Designing a minibinder against an HD domain protein

The surface that the binder covers on this HD domain protein, from the Terrabacteria group, combines a helical face of aromatic and aliphatic side chains with neighbouring loops and scattered charges.

Target sequence: MKNGSNTMKEENTYRQTIPSSTTGRYTALTRKAMRICYAAHEGQMDKSGVPYVFHPIHLAEQMETEEEICTALLHDVVEDTKWTLKELEAEGFPTGVLEAVRLLTREKDVPYMAYIERLSGNQIARKVKLADLEHNSDLTRLIEVTERDLRRQEKYFLAKEFLLRQEDT

Starting sequence of the 78-residue binder: GKRAKKRMVELINKALEIAREASSDEEAVRRMKEVMKEFTPEEVARVLRRLGIDASNPKAVEELAKKLRKFLAVVEGE

Folding the sequences together gives this model.
């Protein structure tokens, strides 16, 4: 068994100085985000029957900072579950995480590219969405590729291009 | 199809149960490799890729075991 935070004693015996990328992954806050992610998505499956929770976990593994990791873990919690931003705030997530999750939550009737444009100005939301688009565009993950899946690829490609161009300008 | 989806769910559930029960990464890897003999290489690779693991990596099963055990320790262990 490997636990990023083995005991409270180990975490308390060294001062939290400058977290390395490894230390930043296993903070009290990222562990809280992971528990919420797991509980919120319980019973949800992706199209291939894999527990949905492994999608946000995969995104979090590609992130570098505590706030990026928390945002990746929580990015669909408001959109796909009964959790609200107010509840996430009450759990103690900082404003940077809450704002990025808000931007990543697509509101009903918002055109997709307008949603992408809105989130593009937030560095955390942009980074998480790019990883999200890459993961969702990997057709090798699907048991069966449908025409709807192929049309979705065009949308993902346009969104990725838009987000990458924003970085260059 | 539906059979392929059922096979993926079966493998994932067995891997999760092993990760939950095993007392070490080494035990989990051994048990996961044994279960994987019941599946084709393509079925195993599909599950690995779905979980974000490079199926061509010779240490892919070790990565799977560590990932699942760490995940379960956080969400079930407190």
């Amino acid at each position: 068994m490997k636990n990023g935070s083995n005991t409270m004693k180990e975490e308390n015996t060294y001062r939290q100085t400058i977290p390395s990328s490894t230390t930043g992954r296993y903070t009290a806050l990222t562990r809280k985000a992971m528990r919420i992610c797991y509980a919120a998505h319980e019973g949800q499956m992706d199209k291939s029957g894999v527990p949905y929770v492994f999608h946000p976990i995969h995104l979090a593994e590609q992130m570098e900072t505590e706030e990026e990791i928390c945002t990746a873990l929580l990015h669909d919690v408001v959109e796909d579950t009964k959790w609200t931003l107010k509840e996430l705030e009450a759990e103690g997530f900082p404003t940077g995480v809450l704002e990025a999750v808000r931007l990543l939550t697509r509101e009903k009737d918002v055109p997709y590219m307008a949603y992408i444009e809105r989130l593009s100005g937030n560095q955390i939301a942009r980074k998480v969405k790019l990883a999200d688009l890459e993961h969702n565009s990997d057709l090798t993950r699907l048991i069966e590729v449908t025409e709807r899946d192929l049309r979705r690829q065009e949308k993902y490609f346009l969104a990725k291009e838009f987000l990458l161009r924003q970085e260059d300008t | 199809g539906k059979r392929a989806k059922k096979r993926m769910v079966e493998l994932i559930n067995k891997a999760l149960e092993i990760a939950r029960e095993a007392s070490s990464d080494e035990e989990a890897v051994r048990r996961m490799k044994e279960v994987m003999k019941e599946f084709t290489p393509e079925e195993v690779a599909r599950v690995l890729r779905r979980l974000g693991i490079d199926a061509s990596n010779p240490k892919a099963v070790e990565e799977l075991a560590k990932k699942l055990r760490k995940f379960l320790a956080v969400v079930e262990g407190e």

At the outset, binder helix 4 lies along the target's helical face, which includes Met34, Tyr38 and Phe54, while helices 1 and 3 reach the target regions around Ser48 and Arg141. All structures and outcomes here come from predicting and scoring the interface, without confirmation by experiment. Each variant makes its substitutions in the best design so far and is compared with that design.

What does Gly52Ile do in a loop of the binder?

Predicted binding is much weaker. Gly52 only grazes the target's His58, and with isoleucine there the binder cannot be placed reliably. Glycine permits backbone angles and close approaches that a branched side chain resists, so the loop may need its flexibility or its small size.

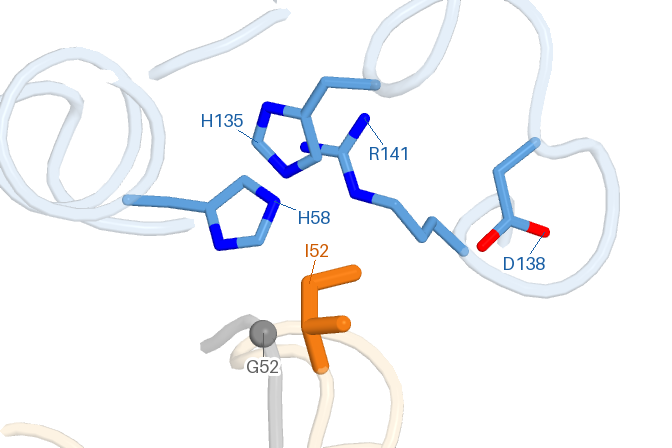
Gly52Ile, with the old side chain in gray, the new one in orange, and target His58, His135, Asp138 and Arg141 in blue. Each close-up shows one of several predicted models, with close polar atoms joined by dashes; the text follows the consensus of the predictions, so the two can differ.

How does Val74Asp fare on helix 4?

It is far inferior by the score. Val74 rests against the target's Arg31 and Met34, whereas the variant has no dependable modelled position. Although an acid could in principle pair with arginine, this spot probably favors nonpolar contact with the methionine and the arginine's hydrocarbon stem.

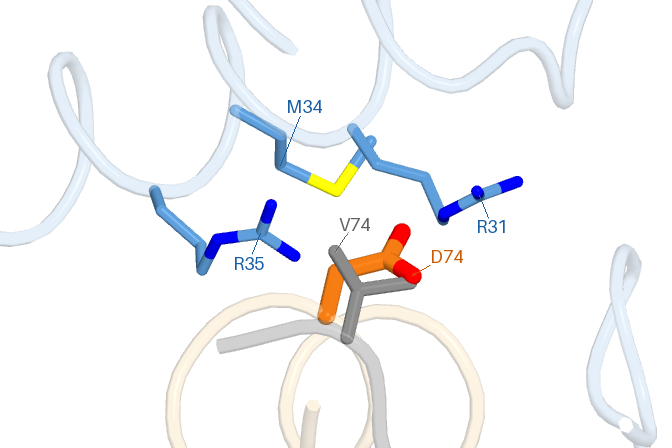
Val74Asp laid onto the earlier design's pose, beside target Arg31, Met34 and Arg35.

What follows from Met8His on helix 1?

The variant is predicted to bind more weakly. In the starting design, Met8 lies against the target's Ser48 and Ile143. A more polar, less flexible ring may fit there less readily, though the variant's placement is too uncertain to show this.

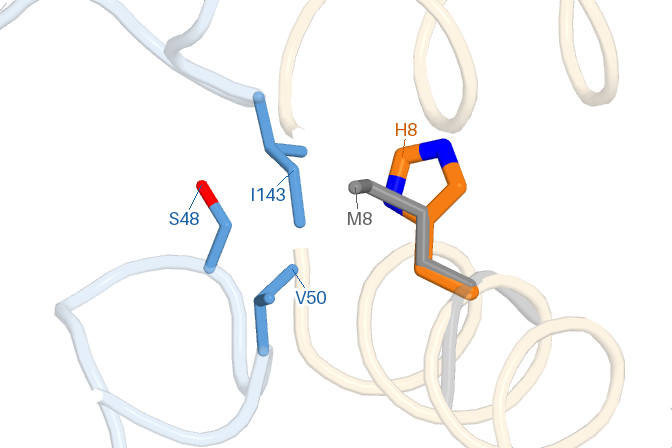
Met8His superimposed on the earlier design's pose, with target Ser48, Val50 and Ile143.

What is the effect of Asp25Glu on helix 2?

It is predicted to be damaging. Asp25 has no consistent contact with the target, and glutamate adds just one carbon while keeping the charge, yet the modelled complex is uncertain. The contacts do not explain this result.

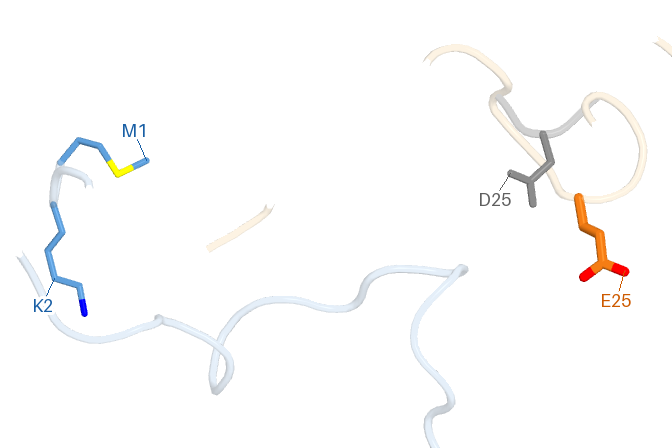
Asp25Glu, drawn with target Met1 and Lys2.

How does the design respond to Leu68Met?

Predicted binding is weaker. Leu68, on helix 4, sits against the target's Phe54, and the methionine variant does not settle into a clear arrangement. Both side chains are hydrophobic, which suggests that leucine's branched shape matters beside this ring.

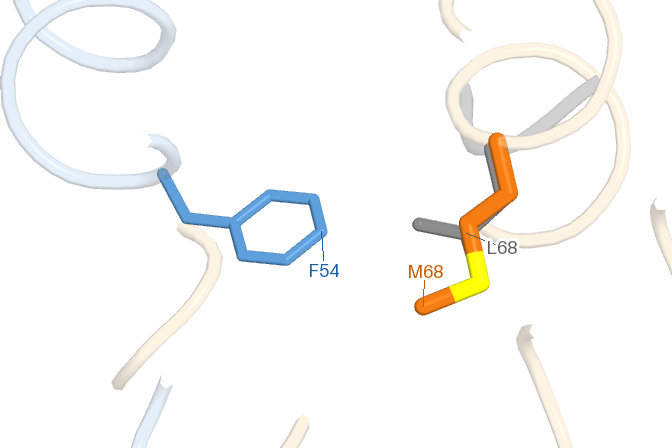
Leu68Met next to target Phe54.

What happens with Val74Glu?

This variant is predicted to bind much more weakly. Valine's contacts with the target's Arg31 and Met34 give way to a complex that cannot be modelled with confidence. Acids of both lengths thus fare badly, consistent with a cost for putting negative charge into a nonpolar contact.

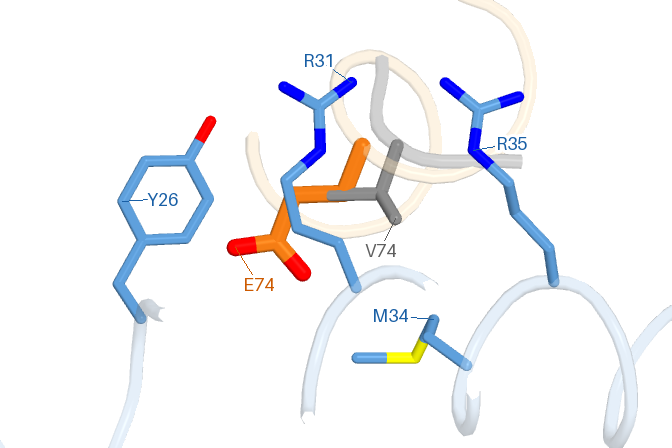
Val74Glu among target Tyr26, Arg31, Met34 and Arg35.

What does Lys70Pro + Phe71Tyr do to helix 4?

The pair is far inferior by the score. Before the change, Lys70 touches the target's Tyr26, and Phe71 nestles among its Met34, Tyr38, Val53, Phe54 and Ile57; afterwards the binder's position is unresolved. Proline may disrupt the helix, and tyrosine may bury an unpaired hydroxyl, but their effects cannot be separated.

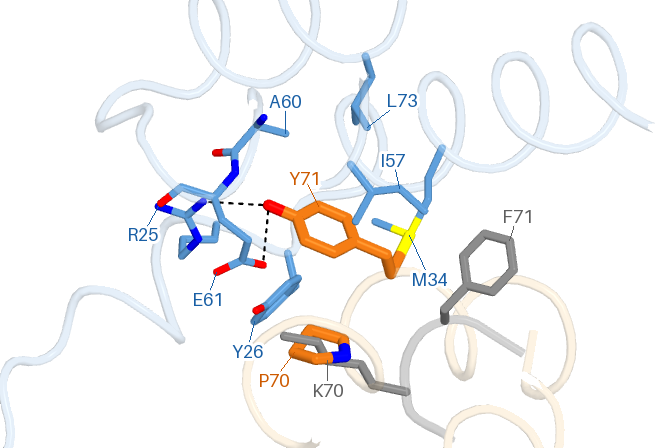
Lys70Pro + Phe71Tyr, with target residues including Tyr26, Met34, Ile57 and Glu61.

How does Phe71Thr compare with the starting design?

Its predicted binding is weaker, so the starting design remains the best design so far. The variant yields no trustworthy placement. Small, polar threonine presumably cannot fill the space that phenylalanine occupies in the target's hydrophobic patch, and it is also less suited to a helix.

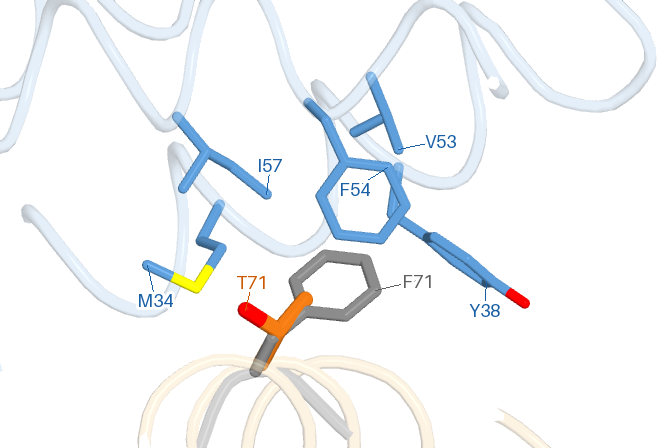
Phe71Thr laid onto the earlier design's pose, with target Met34, Tyr38, Val53, Phe54 and Ile57.

What comes of Lys70Ile?

Predicted binding is stronger, and this becomes the best design so far. Isoleucine keeps lysine's contact with the target's Tyr26 and also reaches Thr17, Ile18 and Pro19, although binder Phe71 loses touch with target Met34. A compact hydrophobic side chain probably suits this largely nonpolar patch better than a charged one.

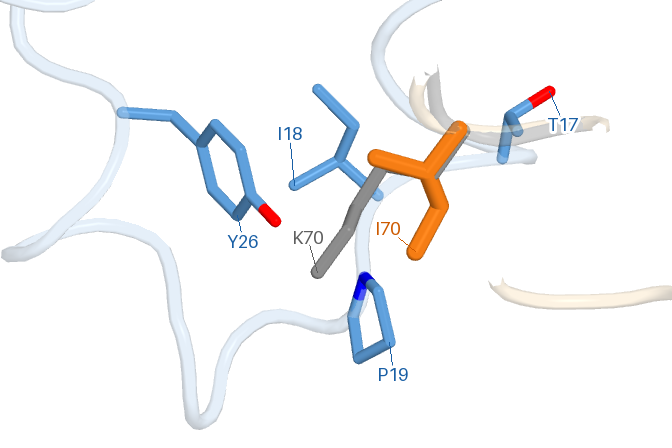
Lys70Ile with target Thr17, Ile18, Pro19 and Tyr26, the old binder laid onto the new pose.

With Ile70 in place, what does Lys67Asn do?

It is predicted to be very damaging. Lys67 forms a salt bridge with the target's Glu61, which the shorter, neutral asparagine scarcely reaches. Contacts also shift on helix 1, where binder Lys5 gains a hydrogen bond to the backbone of target Lys47, but the lost charge pair is the likeliest explanation. Lysine stays.

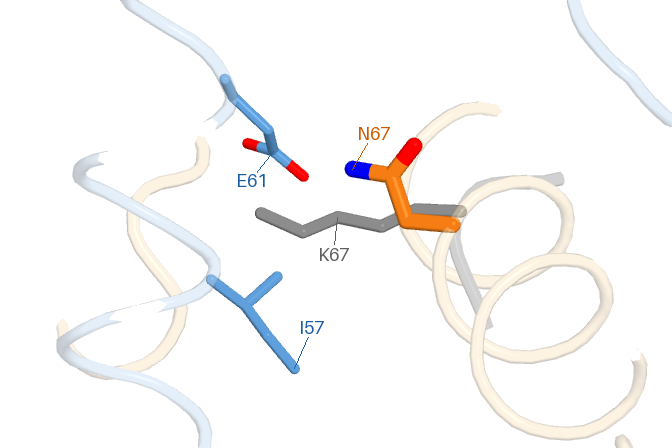
Lys67Asn beside target Ile57 and Glu61.

How does Ala73Phe affect the interface?

The variant is far inferior by the score and is set aside. Ala73, on helix 4, just brushes the target's Thr17, while phenylalanine presses against both Thr17 and Ile18. The added contact leaves the decline unexplained, a reminder that covering more surface need not improve a design.

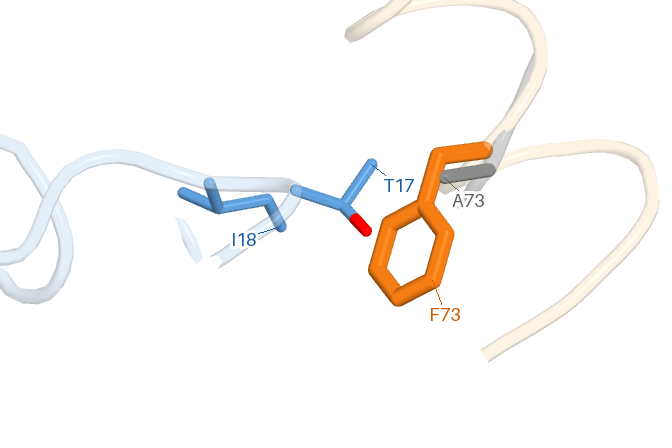
Ala73Phe near target Thr17 and Ile18.

What does Arg46Phe change on helix 3?

The variant is predicted to bind more tightly and is carried forward. Arg46 has no stable target partner, whereas phenylalanine lies against the target's Arg141, Leu142 and Ile143. The ring plausibly covers nonpolar surface there, and removing a positive charge near Arg141 may also help. Elsewhere, binder Lys5 replaces Ala4 in touching target Ile143, and binder Phe71 loses contact with target Phe54.

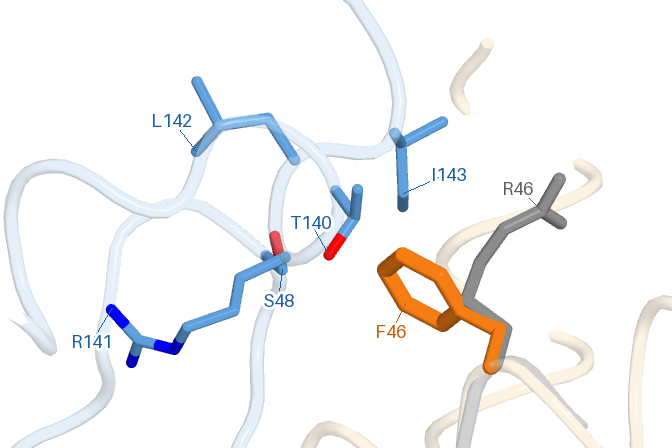
Arg46Phe with target Ser48, Thr140, Arg141, Leu142 and Ile143.

What is the result of Met8His + Val9Ala?

The pair is superior by the score and joins Ile70 and Phe46 in the best design so far. Met8 by now has no consistent target contact, while histidine hydrogen bonds to the backbone of target Ser48 and touches Ile143. Ala9 only skims target Gly49, where valine made fuller contact. Binder Ala4 and Phe71 regain target Ile143 and Phe54 respectively, and binder Lys5 trades target Ile143 for Lys47.

Met8His alone is inferior in the starting design, so its effect appears to depend on its surroundings. The smaller Ala9 or the substitutions already retained may let histidine settle against the loop, but neither member of the pair can be credited separately.

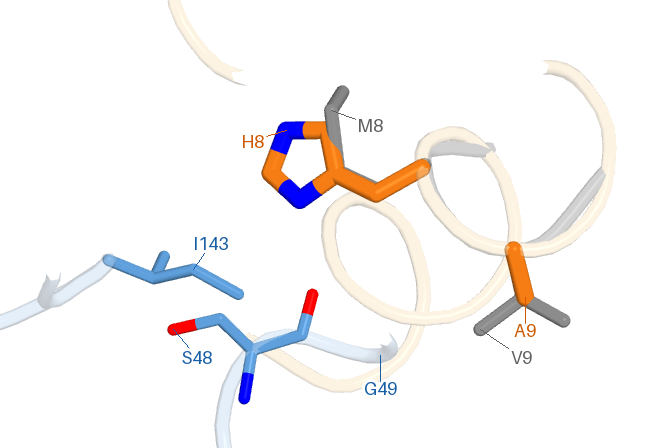
Met8His + Val9Ala with target Ser48, Gly49 and Ile143, the old binder laid onto the new pose.

What happens when Lys5Asp reverses a charge on helix 1?

It is predicted to be tolerated, with about the same score, and is not carried forward. Lys5 runs along the target's Lys47, Ser48 and Gly49, of which aspartate keeps only Ser48. Other contacts are both gained and lost, and the even outcome suggests that positive charge is not essential here.

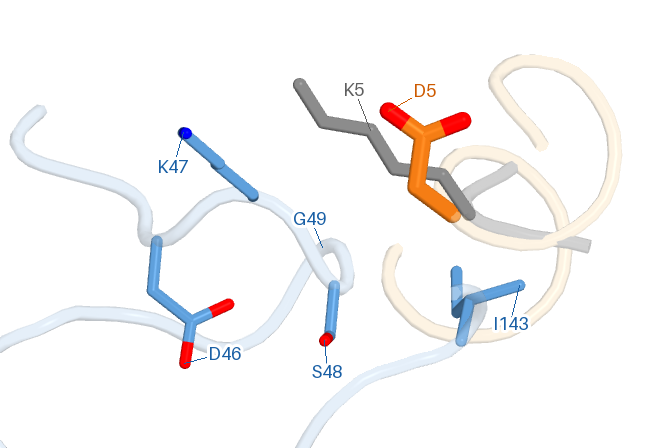
Lys5Asp beside target Asp46, Lys47, Ser48, Gly49 and Ile143.

How does Lys33Glu fare on helix 2?

Predicted binding is essentially unchanged, and lysine is retained. Neither side chain makes a lasting contact with the target, which probably explains why reversing the charge matters so little.

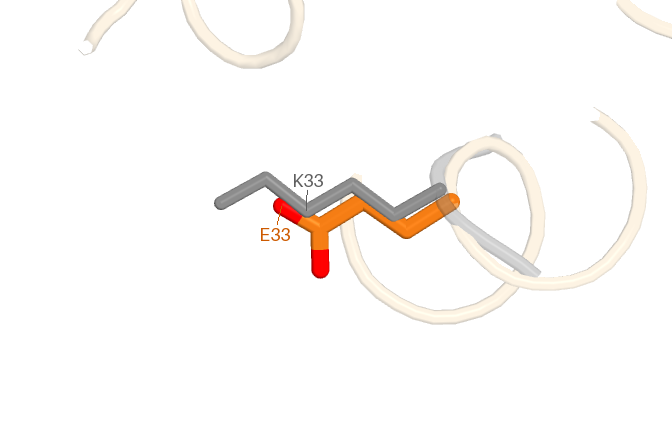
Lys33Glu, with no target residue close enough to be drawn.

The best design overall carries Met8His + Val9Ala + Arg46Phe + Lys70Ile. It is far superior to the starting design by the score, and its interface is predicted with confidence.

Its sequence is: GKRAKKRHAELINKALEIAREASSDEEAVRRMKEVMKEFTPEEVAFVLRRLGIDASNPKAVEELAKKLRIFLAVVEGE

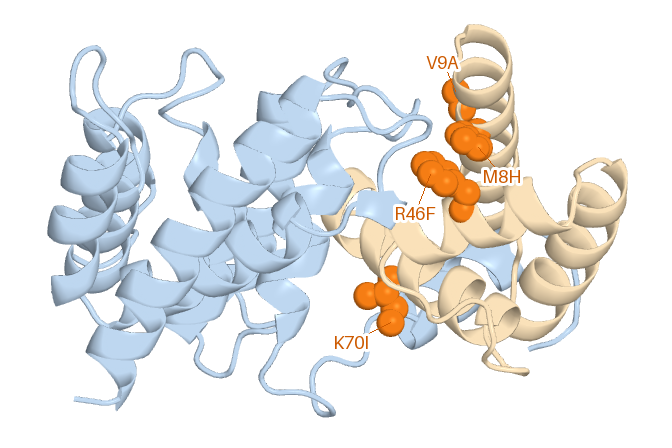
The whole final complex, with the target in pale blue, the binder in pale orange and the side chains that differ from the start as orange spheres.

What, then, does this target want from a binder?

Along helix 4, the predictions favor hydrophobic side chains of suitable shape. The binder's Phe71 sits among target Tyr38, Val53, Phe54 and Ile57, its Leu68 meets Phe54, its Ile70 meets Thr17 and Tyr26, and its Val74 and Val75 cover Met34. Charge pairs flank this packing, with binder Lys67 facing target Glu61 and binder Arg50 facing target Asp46, though no variant tests the latter.

At the target's loops, the predictions favor an aromatic residue at binder position 46, against target Arg141 through Ile143. In that setting they also favor binder His8 together with a small Ala9, the histidine bonding to the backbone of target Ser48. Binder positions 5 and 33 appear to accept either charge.

Within the binder, the predictions argue against acids at position 74, threonine at 71, and proline at 70 combined with tyrosine at 71. They also disfavor bulky replacements for Gly52 or Ala73, giving up the Lys67 salt bridge, and even the conservative substitutions Leu68Met and Asp25Glu.